The starting design is an 86-residue helical minibinder that lays its second and third helices against the target, a co-chaperone DjlA N-terminal domain-containing protein from Alteromonadaceae. All structures and binding effects here are computed, not measured.

Target: MKFDLFLKSMDMGHCHDQKQREALFDLVLFLIVADGVITEQESEFMHKWLDTIEWNADLSKEEYYTTTLIKCYAAIKTDTVEDYLTHRAKLLIDEDMKQQAMQLVRDVAIADDELDAAEQQAIDLLSELLEK

Starting design: GDVEELVRRFIRALLRLIKSSDEDDRKFIRNGIRDLSTLYRYYEDLIKDAKSPEEAEKITDQHAELFIDVFALILRQLAERRRRRA

Computed backbone of the complex, before any changes:
């Protein structure tokens, strides 16, 4: 249910600025992996969503996805999560992109019956960054 | 040290995998090698700047675990991409 609500929210949000769309994707990917191993269903959705983003970078979409997973894992293992999330959140400069991101953060918080400490900390930080 | 040998073994395994892979998979694996190497150089910088042997040991323990997880992640993502093409 939580992941389904997230999917619908992303389908409704049309953004022409690829950099902001990538930042939103990166924040969501972090929230998904913060509590453990990404499921096959979650991975398939994230790849499909990434396919909708216009792409003009040297890395392919699959390389981008894998590199972003690696950076998420590194942030968690080396205690640099706050720096990572702050950096990605600052890329969201349009107010409707910020509102879309805040809605997604709230949807994750409501849909999950048990958030671990890492997820709760990430949600609290993102709420602070995006609401101001 | 032990982390250097671990990462070297992971990179050698990925290089062997390239030899038996098609062009698309080879590009994907090369990117994984680049990411692993970049992460290792960052680890080296952290060790160089460590203020004590205790700090260096903590950094090493964290990163040894991270390198294992990253290697496994690269292999899992390769397997998933192959399934999507099947």
């Amino acid at each position: 249910m939580k992941f389904d609500l997230f999917l619908k929210s992303m389908d409704m949000g049309h953004c022409h600025d690829q950099k902001q769309r990538e930042a939103l994707f990166d924040l969501v990917l972090f929230l998904i992996v913060a509590d453990g191993v990404i499921t096959e269903q979650e991975s398939e959705f994230m790849h499909k969503w990434l396919d909708t983003i216009e792409w003009n970078a040297d890395l392919s979409k699959e390389e981008y996805y894998t590199t972003t997973l690696i950076k998420c894992y590194a942030a968690i293992k080396t205690d640099t999560v706050e720096d990572y999330l702050t950096h990605r959140a600052k890329l969201l400069i349009d107010e409707d992109m910020k509102q879309q991101a805040m809605q997604l953060v709230r949807d994750v918080a409501i849909a999950d019956d048990e958030l671990d400490a890492a997820e709760q900390q990430a949600i609290d930080l993102l709420s602070e960054l995006l609401e101001k | 040290g032990d982390v250097e040998e671990l990462v070297r073994r992971f990179i050698r395994a990925l290089l062997r995998l390239i030899k038996s892979s098609d062009e698309d998979d080879r590009k994907f694996i090369r990117n994984g090698i680049r990411d692993l190497s970049t992460l290792y150089r960052y680890y080296e910088d952290l060790i160089k700047d460590a203020k004590s042997p205790e700090e260096a040991e903590k950094i090493t323990d964290q990163h040894a675990e991270l390198f294992i997880d990253v290697f496994a992640l690269i292999l899992r993502q390769l397997a998933e991409r192959r399934r999507r093409r099947a």

Binder helix 2 meets the target around Glu63 and Thr67. Helix 3 rests Leu66, Val70 and Leu73 on a patch that includes target Ile70 and Tyr73, flanked by salt bridges to target Lys77 and Glu62. Each step below edits the incumbent, the best design so far. Edited residues always belong to the binder, and the partners they touch belong to the target.

Q: Arg83 has no steady partner, while Arg84 hydrogen-bonds to target His47 and pairs with Glu62. Are Arg83 to Tyr and Arg84 to Lys predicted to be favourable?

A: Neither favourable nor harmful, so the incumbent stays. Tyr83 finds no partner and Lys84 only grazes the old ones, which suggests that the arginine's bonds near the helix end are dispensable.

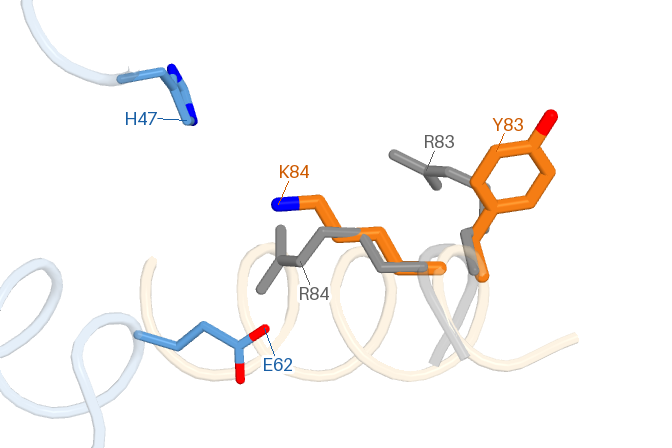
Arg84 to Lys and Arg83 to Tyr near target His47 and Glu62, with the old binder overlaid on the new pose, old side chains gray, new ones orange and target residues blue. Throughout, dashed lines are the polar contacts of just the one model drawn; a bond that most other predictions lack is treated as absent in the text.

Q: Leu66 packs against target Tyr73, Ala74 and Lys77. Leu66 to Met, with Arg84 to Lys again: predicted gain, loss or wash?

A: A large loss, with no reliable placement of the binder. Since Lys84 was tolerated before, suspicion falls on methionine, which may fit this spot less snugly than branched leucine.

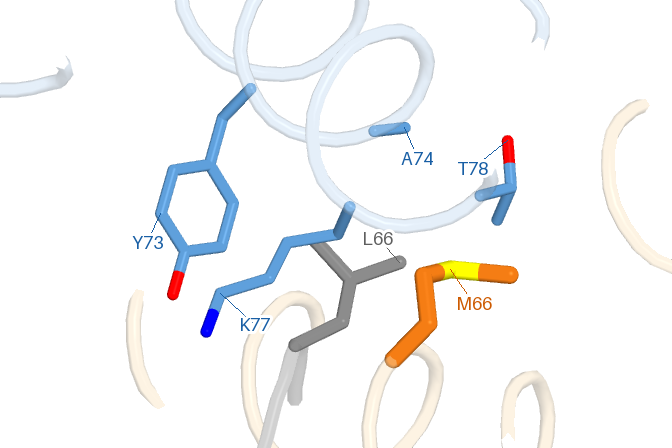
Leu66 to Met beside target Tyr73, Ala74 and Lys77.

Q: Glu65 forms a salt bridge with target Lys77, and Arg84 holds His47 and Glu62. Are Glu65 to Arg and Arg84 to Ser neutral for predicted binding?

A: No, they are very detrimental, and no convincing complex emerges. Arg65 would put a positive charge beside Lys77, a plausible cause, though Ser84 may contribute.

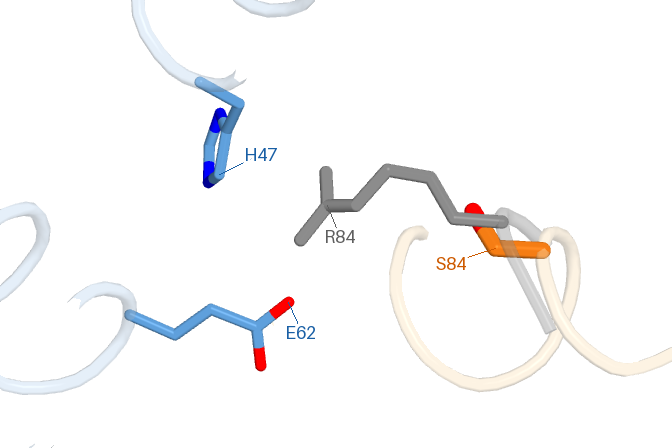
Arg84 to Ser near target His47 and Glu62, with the variant overlaid on the earlier pose.

Q: Gly32 has no lasting contact, and Glu65 pairs with target Lys77. True or false: Gly32 to His and Glu65 to Ser would favour predicted binding.

A: True, and this becomes the incumbent. His32 packs against target Glu63, Thr66 and Thr67, while Ser65 hydrogen-bonds to Lys77. The ring probably fills space that glycine left empty, although the two edits cannot be separated.

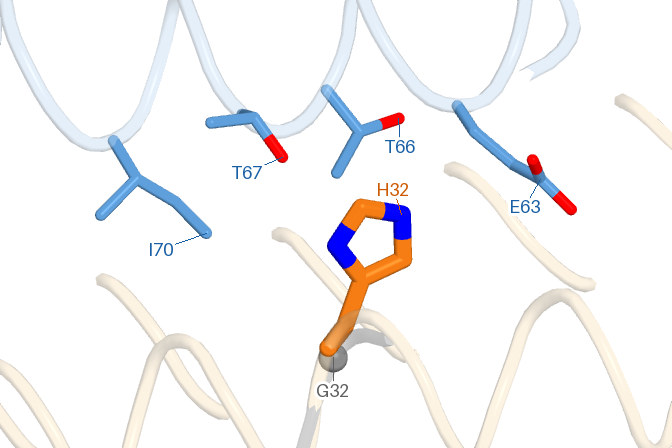
Gly32 to His by target Glu63, Thr66 and Thr67, with the old binder overlaid on the new pose.

Q: Lys27 pairs with target Glu63, Asn31 touches Leu59, and Leu46 touches Lys2. Could you say whether Lys27 to Arg, Asn31 to Phe and Leu46 to Thr are favourable?

A: Yes, they are predicted to be, and all three carry forward. Arg27 keeps the salt bridge and adds a hydrogen bond to the backbone of target Asp58. Phe31 covers Leu59 and Glu63, while Thr46 hardly reaches Lys2. Binder Tyr42 also picks up target Thr78. Arginine's extra hydrogen-bond donors and the broad phenyl ring may both help.

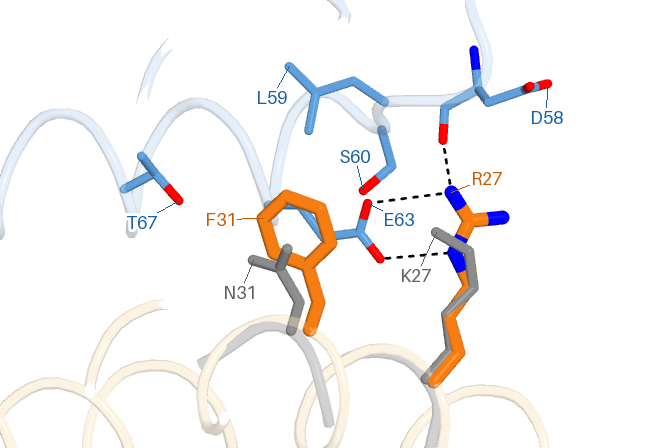
Lys27 to Arg and Asn31 to Phe near target Asp58, Leu59 and Glu63.

Q: Phe31 covers target Leu59 and Glu63, Thr46 grazes Lys2, and Gln77 lies against Tyr65 and Thr66. What is the forecast for Phe31 to Lys, Thr46 to Trp and Gln77 to Tyr: gain, loss or wash?

A: Loss. Lys31 keeps its neighbours and bonds to target Thr67, Trp46 reaches Thr80, and Tyr77 bonds to Ser43 while packing on His47, Tyr65 and Leu69. Binder Phe28 and His32 each lose a contact, but the contacts give no clear explanation.

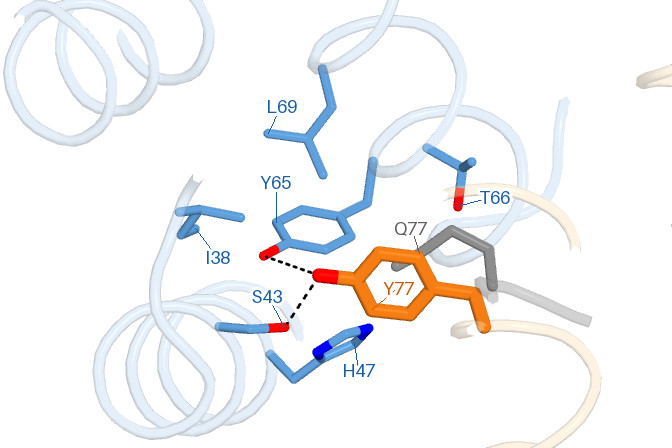
Gln77 to Tyr among target Ser43, His47, Tyr65 and Leu69.

Q: Leu66 sits on target Tyr73, Ala74 and Lys77, while Arg76 brushes Tyr73 and Glu80 brushes Ser43 and His47. Are Leu66 to Trp, Arg76 to Ile and Glu80 to Tyr expected to be neutral?

A: No, they are strongly detrimental, and the binder docks differently. Trp66 now lies among target Lys71, Ala74, Ala75, Thr78 and Tyr84, and the other two have no steady partners. The indole may be too large for leucine's seat.

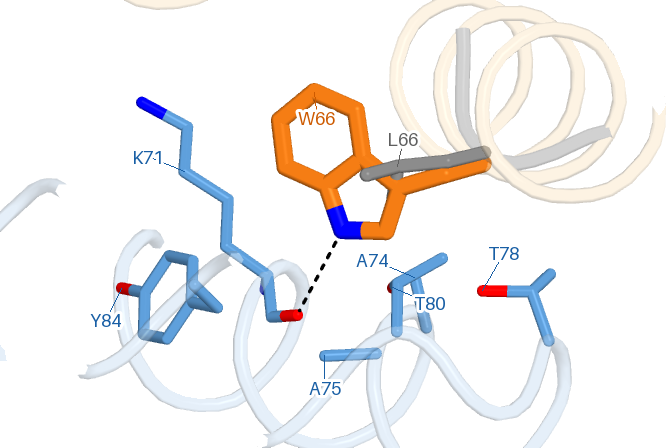
Leu66 to Trp near target Lys71, Ala74 and Tyr84, with the old binder overlaid on the new pose.

Q: His32 touches target Glu63, Thr66 and Thr67, and Gln62 hydrogen-bonds to Asp79. True or false: His32 to Phe and Gln62 to Tyr would favour modelled binding.

A: False; they would disfavour it heavily, leaving the binder's position uncertain. Both edits put a larger, greasier ring beside polar partners, and either could be responsible.

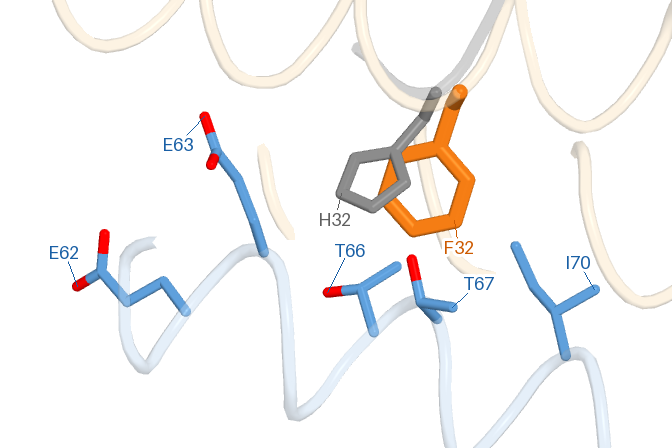
His32 to Phe near target Glu63, Thr66 and Thr67, with the variant overlaid on the earlier pose.

Q: Tyr42 packs against target Lys2, Phe3, Phe6 and Thr78, also hydrogen-bonding to the threonine. Arg81 pairs with Glu62. Would Tyr42 to Trp and Arg81 to Asn be favourable in the prediction?

A: They are about neutral and are not kept. Trp42 spans target Met1, Phe3, Phe6, Ala74 and Thr78, and Asn81 touches Glu62 without a salt bridge. A large aromatic seems to serve at 42 even without the hydroxyl.

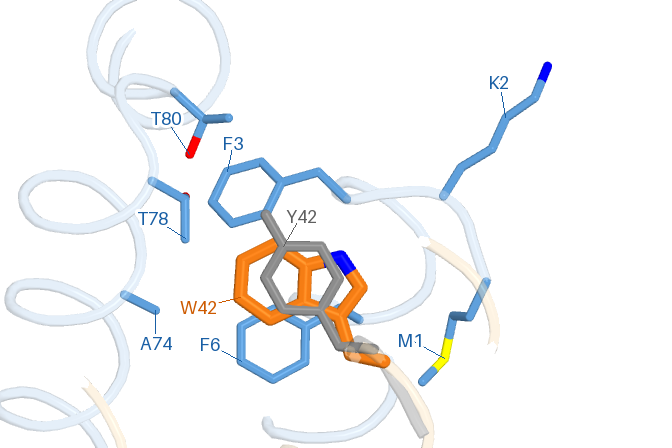
Tyr42 to Trp among target Phe3, Phe6, Ala74 and Thr78.

Q: Asp69 touches target Tyr73 and pairs with Lys77, and Arg84 engages His47 and Glu62. A quick check on Asp69 to Gln and Arg84 to Tyr: computed gain, loss or wash?

A: A large loss, with an altered pose. Gln69 merely rests against Lys77, and Tyr84 has no steady partner. With binder position 65 already serine, removing the remaining acid paired with that lysine may be costly.

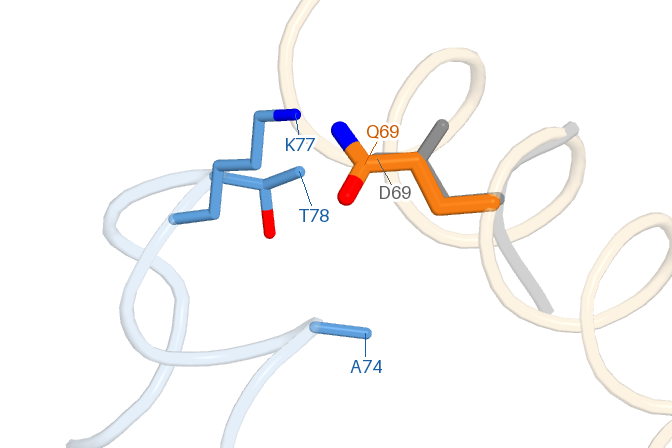
Asp69 to Gln near target Lys77, with the old binder overlaid on the new pose.

Q: Asp35 touches target Met10 and Ile70 and hydrogen-bonds to Thr67, while Thr38 touches Phe6 and Met10. Are Asp35 to Asn and Thr38 to Lys neutral for predicted binding?

A: No, they are beneficial and give a new incumbent. Asn35 keeps Met10 and the Thr67 bond. Lys38 lies along Ser9 and Met10 and bonds to the Ser9 backbone. Shedding a charge beside nonpolar residues and gaining a longer reach could each contribute.

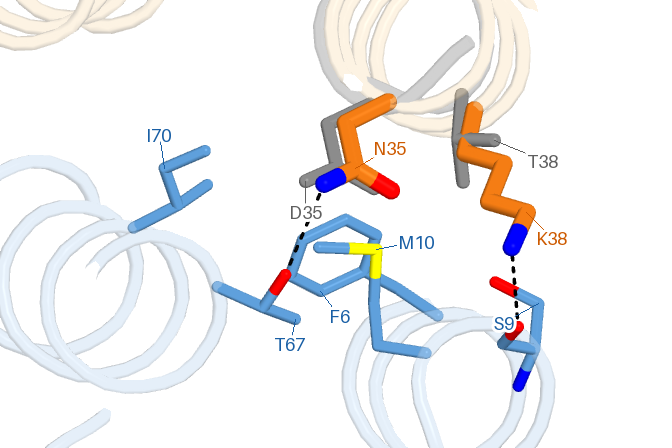
Asp35 to Asn and Thr38 to Lys near target Ser9, Met10 and Thr67.

Q: Lys19 and Lys51 have no steady partners, and Asp49 pairs with target Lys2. True or false: Lys19 to Ala, Asp49 to Glu and Lys51 to Arg would improve predicted binding.

A: False; it is essentially unaffected, and the incumbent stands. Glu49 preserves the salt bridge and also packs on Lys2, while the other two stay off the interface. Either acid appears adequate.

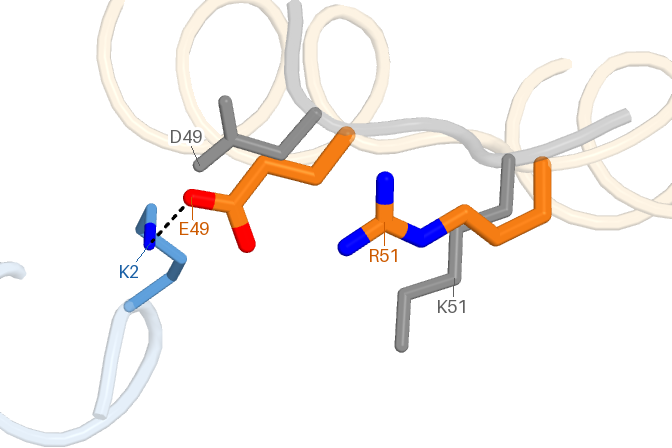
Asp49 to Glu and Lys51 to Arg, shown with target Lys2.

Q: Arg27 holds target Asp58 and Glu63, Asn35 touches Met10 and bonds to Thr67, and Asp49 pairs with Lys2. Are Arg27 to Lys, Asn35 to Leu and Asp49 to Gln predicted to be favourable?

A: No, unfavourable. Lys27 loses both partners, Leu35 packs on Met10, Thr67 and Ile70 without a hydrogen bond, and Gln49 keeps a hydrogen bond to Lys2 in place of the salt bridge. Added packing apparently cannot repay these polar losses.

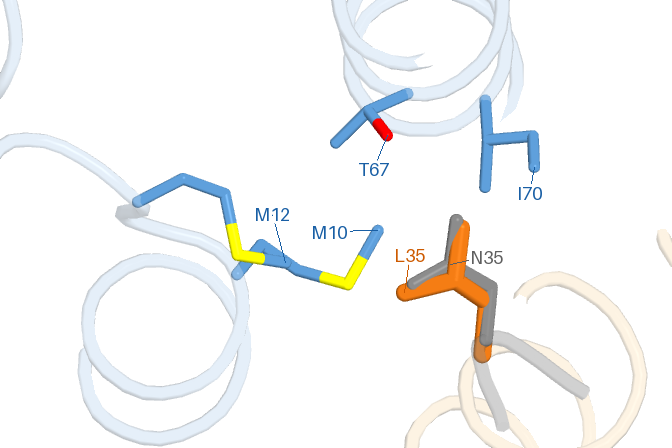
Asn35 to Leu among target Met10, Thr67 and Ile70.

Q: Lys38 lies along target Ser9 and Met10, Val70 touches Ile70, and Gln77 touches Tyr65 and Thr66. Lys38 to His, Val70 to Glu and Gln77 to Tyr: expected gain, loss or wash?

A: A large loss, with no dependable docking. Glu70 is the likeliest culprit, since it would press a charge against isoleucine, but the other edits are not cleared.

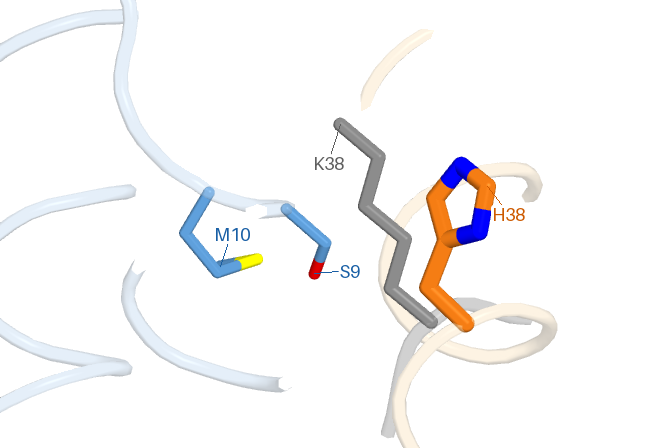
Lys38 to His near target Ser9 and Met10, with the variant overlaid on the earlier pose.

Q: Leu39 packs against target Phe6 and Ile70, and Gln77 against Tyr65 and Thr66. Are Leu39 to Phe and Gln77 to Met neutral in the model?

A: No, they are severely detrimental. Phe39 keeps the same partners, Met77 only skims target Glu62 and Thr66, and binder Asn35 loses its Thr67 bond. Extra bulk at 39 might wedge the helix away, though these small shifts hardly explain so large a drop.

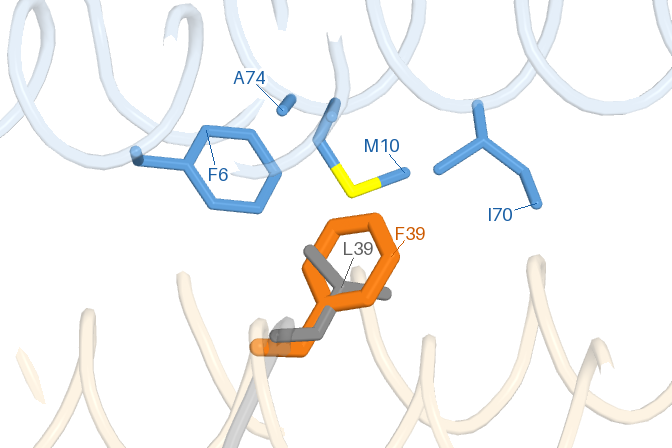
Leu39 to Phe beside target Phe6 and Ile70.

Q: His32 touches target Thr66, Leu39 touches Phe6 and Ile70, and Tyr42 spans Lys2, Phe3, Phe6 and Thr78. True or false: His32 to Phe, Leu39 to Thr and Tyr42 to Arg would favour predicted binding.

A: False; they would disfavour it greatly. Phe32 packs on target Glu63, Thr66 and Ile70, but Thr39 and Arg42 lose their footing, and binder Arg27 and Asn35 lose hydrogen bonds. Stripping the nonpolar cover from target Phe6 probably loosens the whole helix.

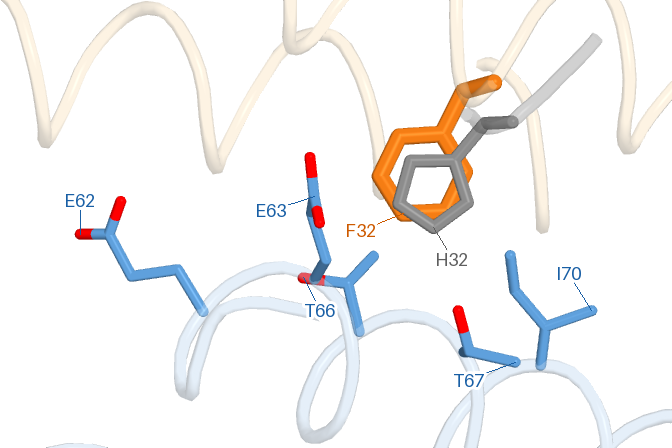
His32 to Phe among target Glu63, Thr66 and Ile70.

Q: Gly1 has no steady partner, Phe31 covers target Leu59 and Glu63, and Asp49 pairs with Lys2. Could you say whether Gly1 to Ser, Phe31 to Val and Asp49 to Glu are favourable?

A: They are predicted to be about neutral and are not adopted. Ser1 stays clear, Val31 keeps Leu59, and Glu49 keeps the salt bridge. A smaller hydrophobic side chain seems sufficient at 31.

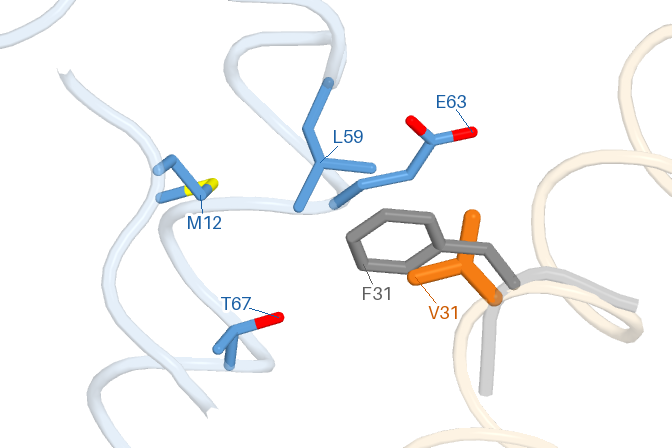
Phe31 to Val near target Leu59 and Glu63.

Q: Arg27 binds target Asp58 and Glu63, and Tyr42 reaches from Lys2, Phe3 and Phe6 to Thr78. Arg27 to Glu and Tyr42 to Leu: predicted gain, loss or wash?

A: Loss. Glu27 sits close to the like-charged Glu63, and Leu42 keeps Lys2, Phe3 and Phe6 but misses Thr78. Repulsion and shorter reach probably both count.

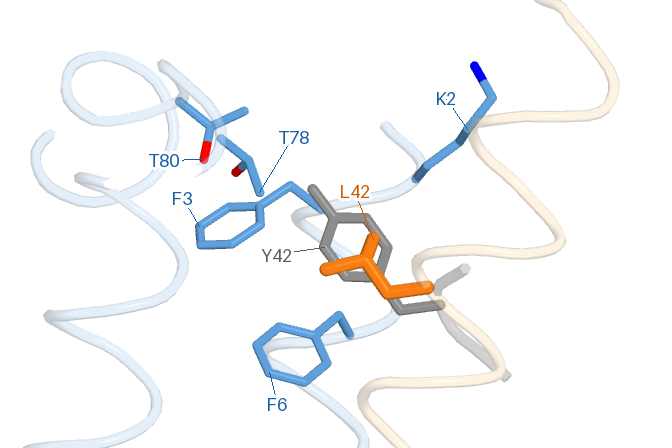
Tyr42 to Leu with target Phe3, Phe6 and Thr78.

Q: Tyr42 has those same partners, and His63 also packs on target Thr78. Are Tyr42 to Val and His63 to Leu neutral for computed binding?

A: No, they are highly detrimental. Val42 keeps Lys2, Phe3 and Phe6, and Leu63 meets Phe3, so neither touches Thr78. Binder Lys38 and Leu39 also lose packing, suggesting that the larger rings help seat helix 2.

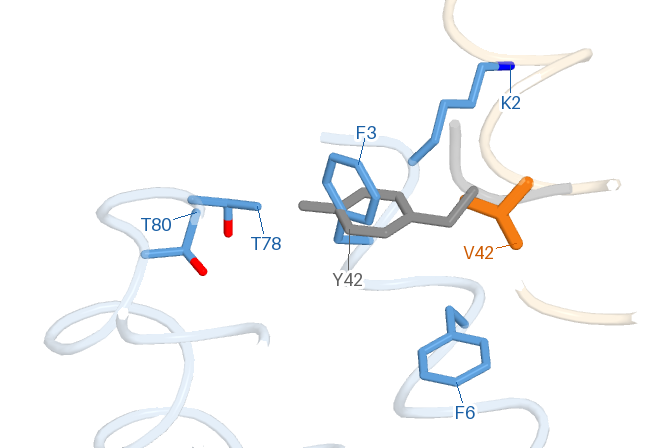
Tyr42 to Val with target Phe3, Phe6 and Thr78.

The best design overall is the incumbent formed by the Asn35 and Lys38 step, which also carries Arg27, Phe31, His32, Thr46 and Ser65. It has a confidently modelled interface and is predicted to bind far better than the start.

Final design: GDVEELVRRFIRALLRLIKSSDEDDRRFIRFHIRNLSKLYRYYEDTIKDAKSPEEAEKITDQHASLFIDVFALILRQLAERRRRRA

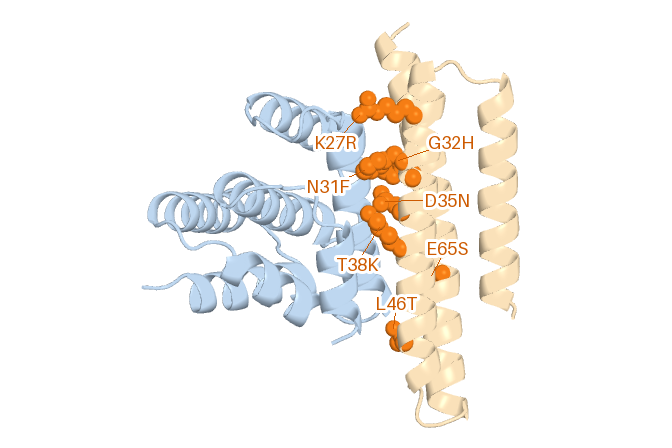
The whole final complex, with the target pale blue, the binder pale orange and side chains that differ from the start as orange spheres.

Because the edits came in groups, the preferences at single positions are inferences. The predictions favour a closely fitted nonpolar core, with binder Leu39, Leu66, Val70 and Leu73 over target Phe6, Ile70, Tyr73 and Ala74. They also favour a large aromatic at binder 42, spanning target Phe3, Phe6 and Thr78.

Around that core, they favour Arg27 for target Asp58 and Glu63, a hydrophobic residue at 31 for Leu59, His32 against Thr66, Asn35 for Thr67, and Lys38 for the Ser9 backbone. Acids at binder 49 and 69 suit target Lys2 and Lys77, while serine suffices at 65.

The predictions argue against placing like charges near target Glu63 or Lys77, putting a charge in the core, replacing binder Leu39 or Leu66, or shrinking Tyr42. Added contacts offer little when they come at the cost of the established fit.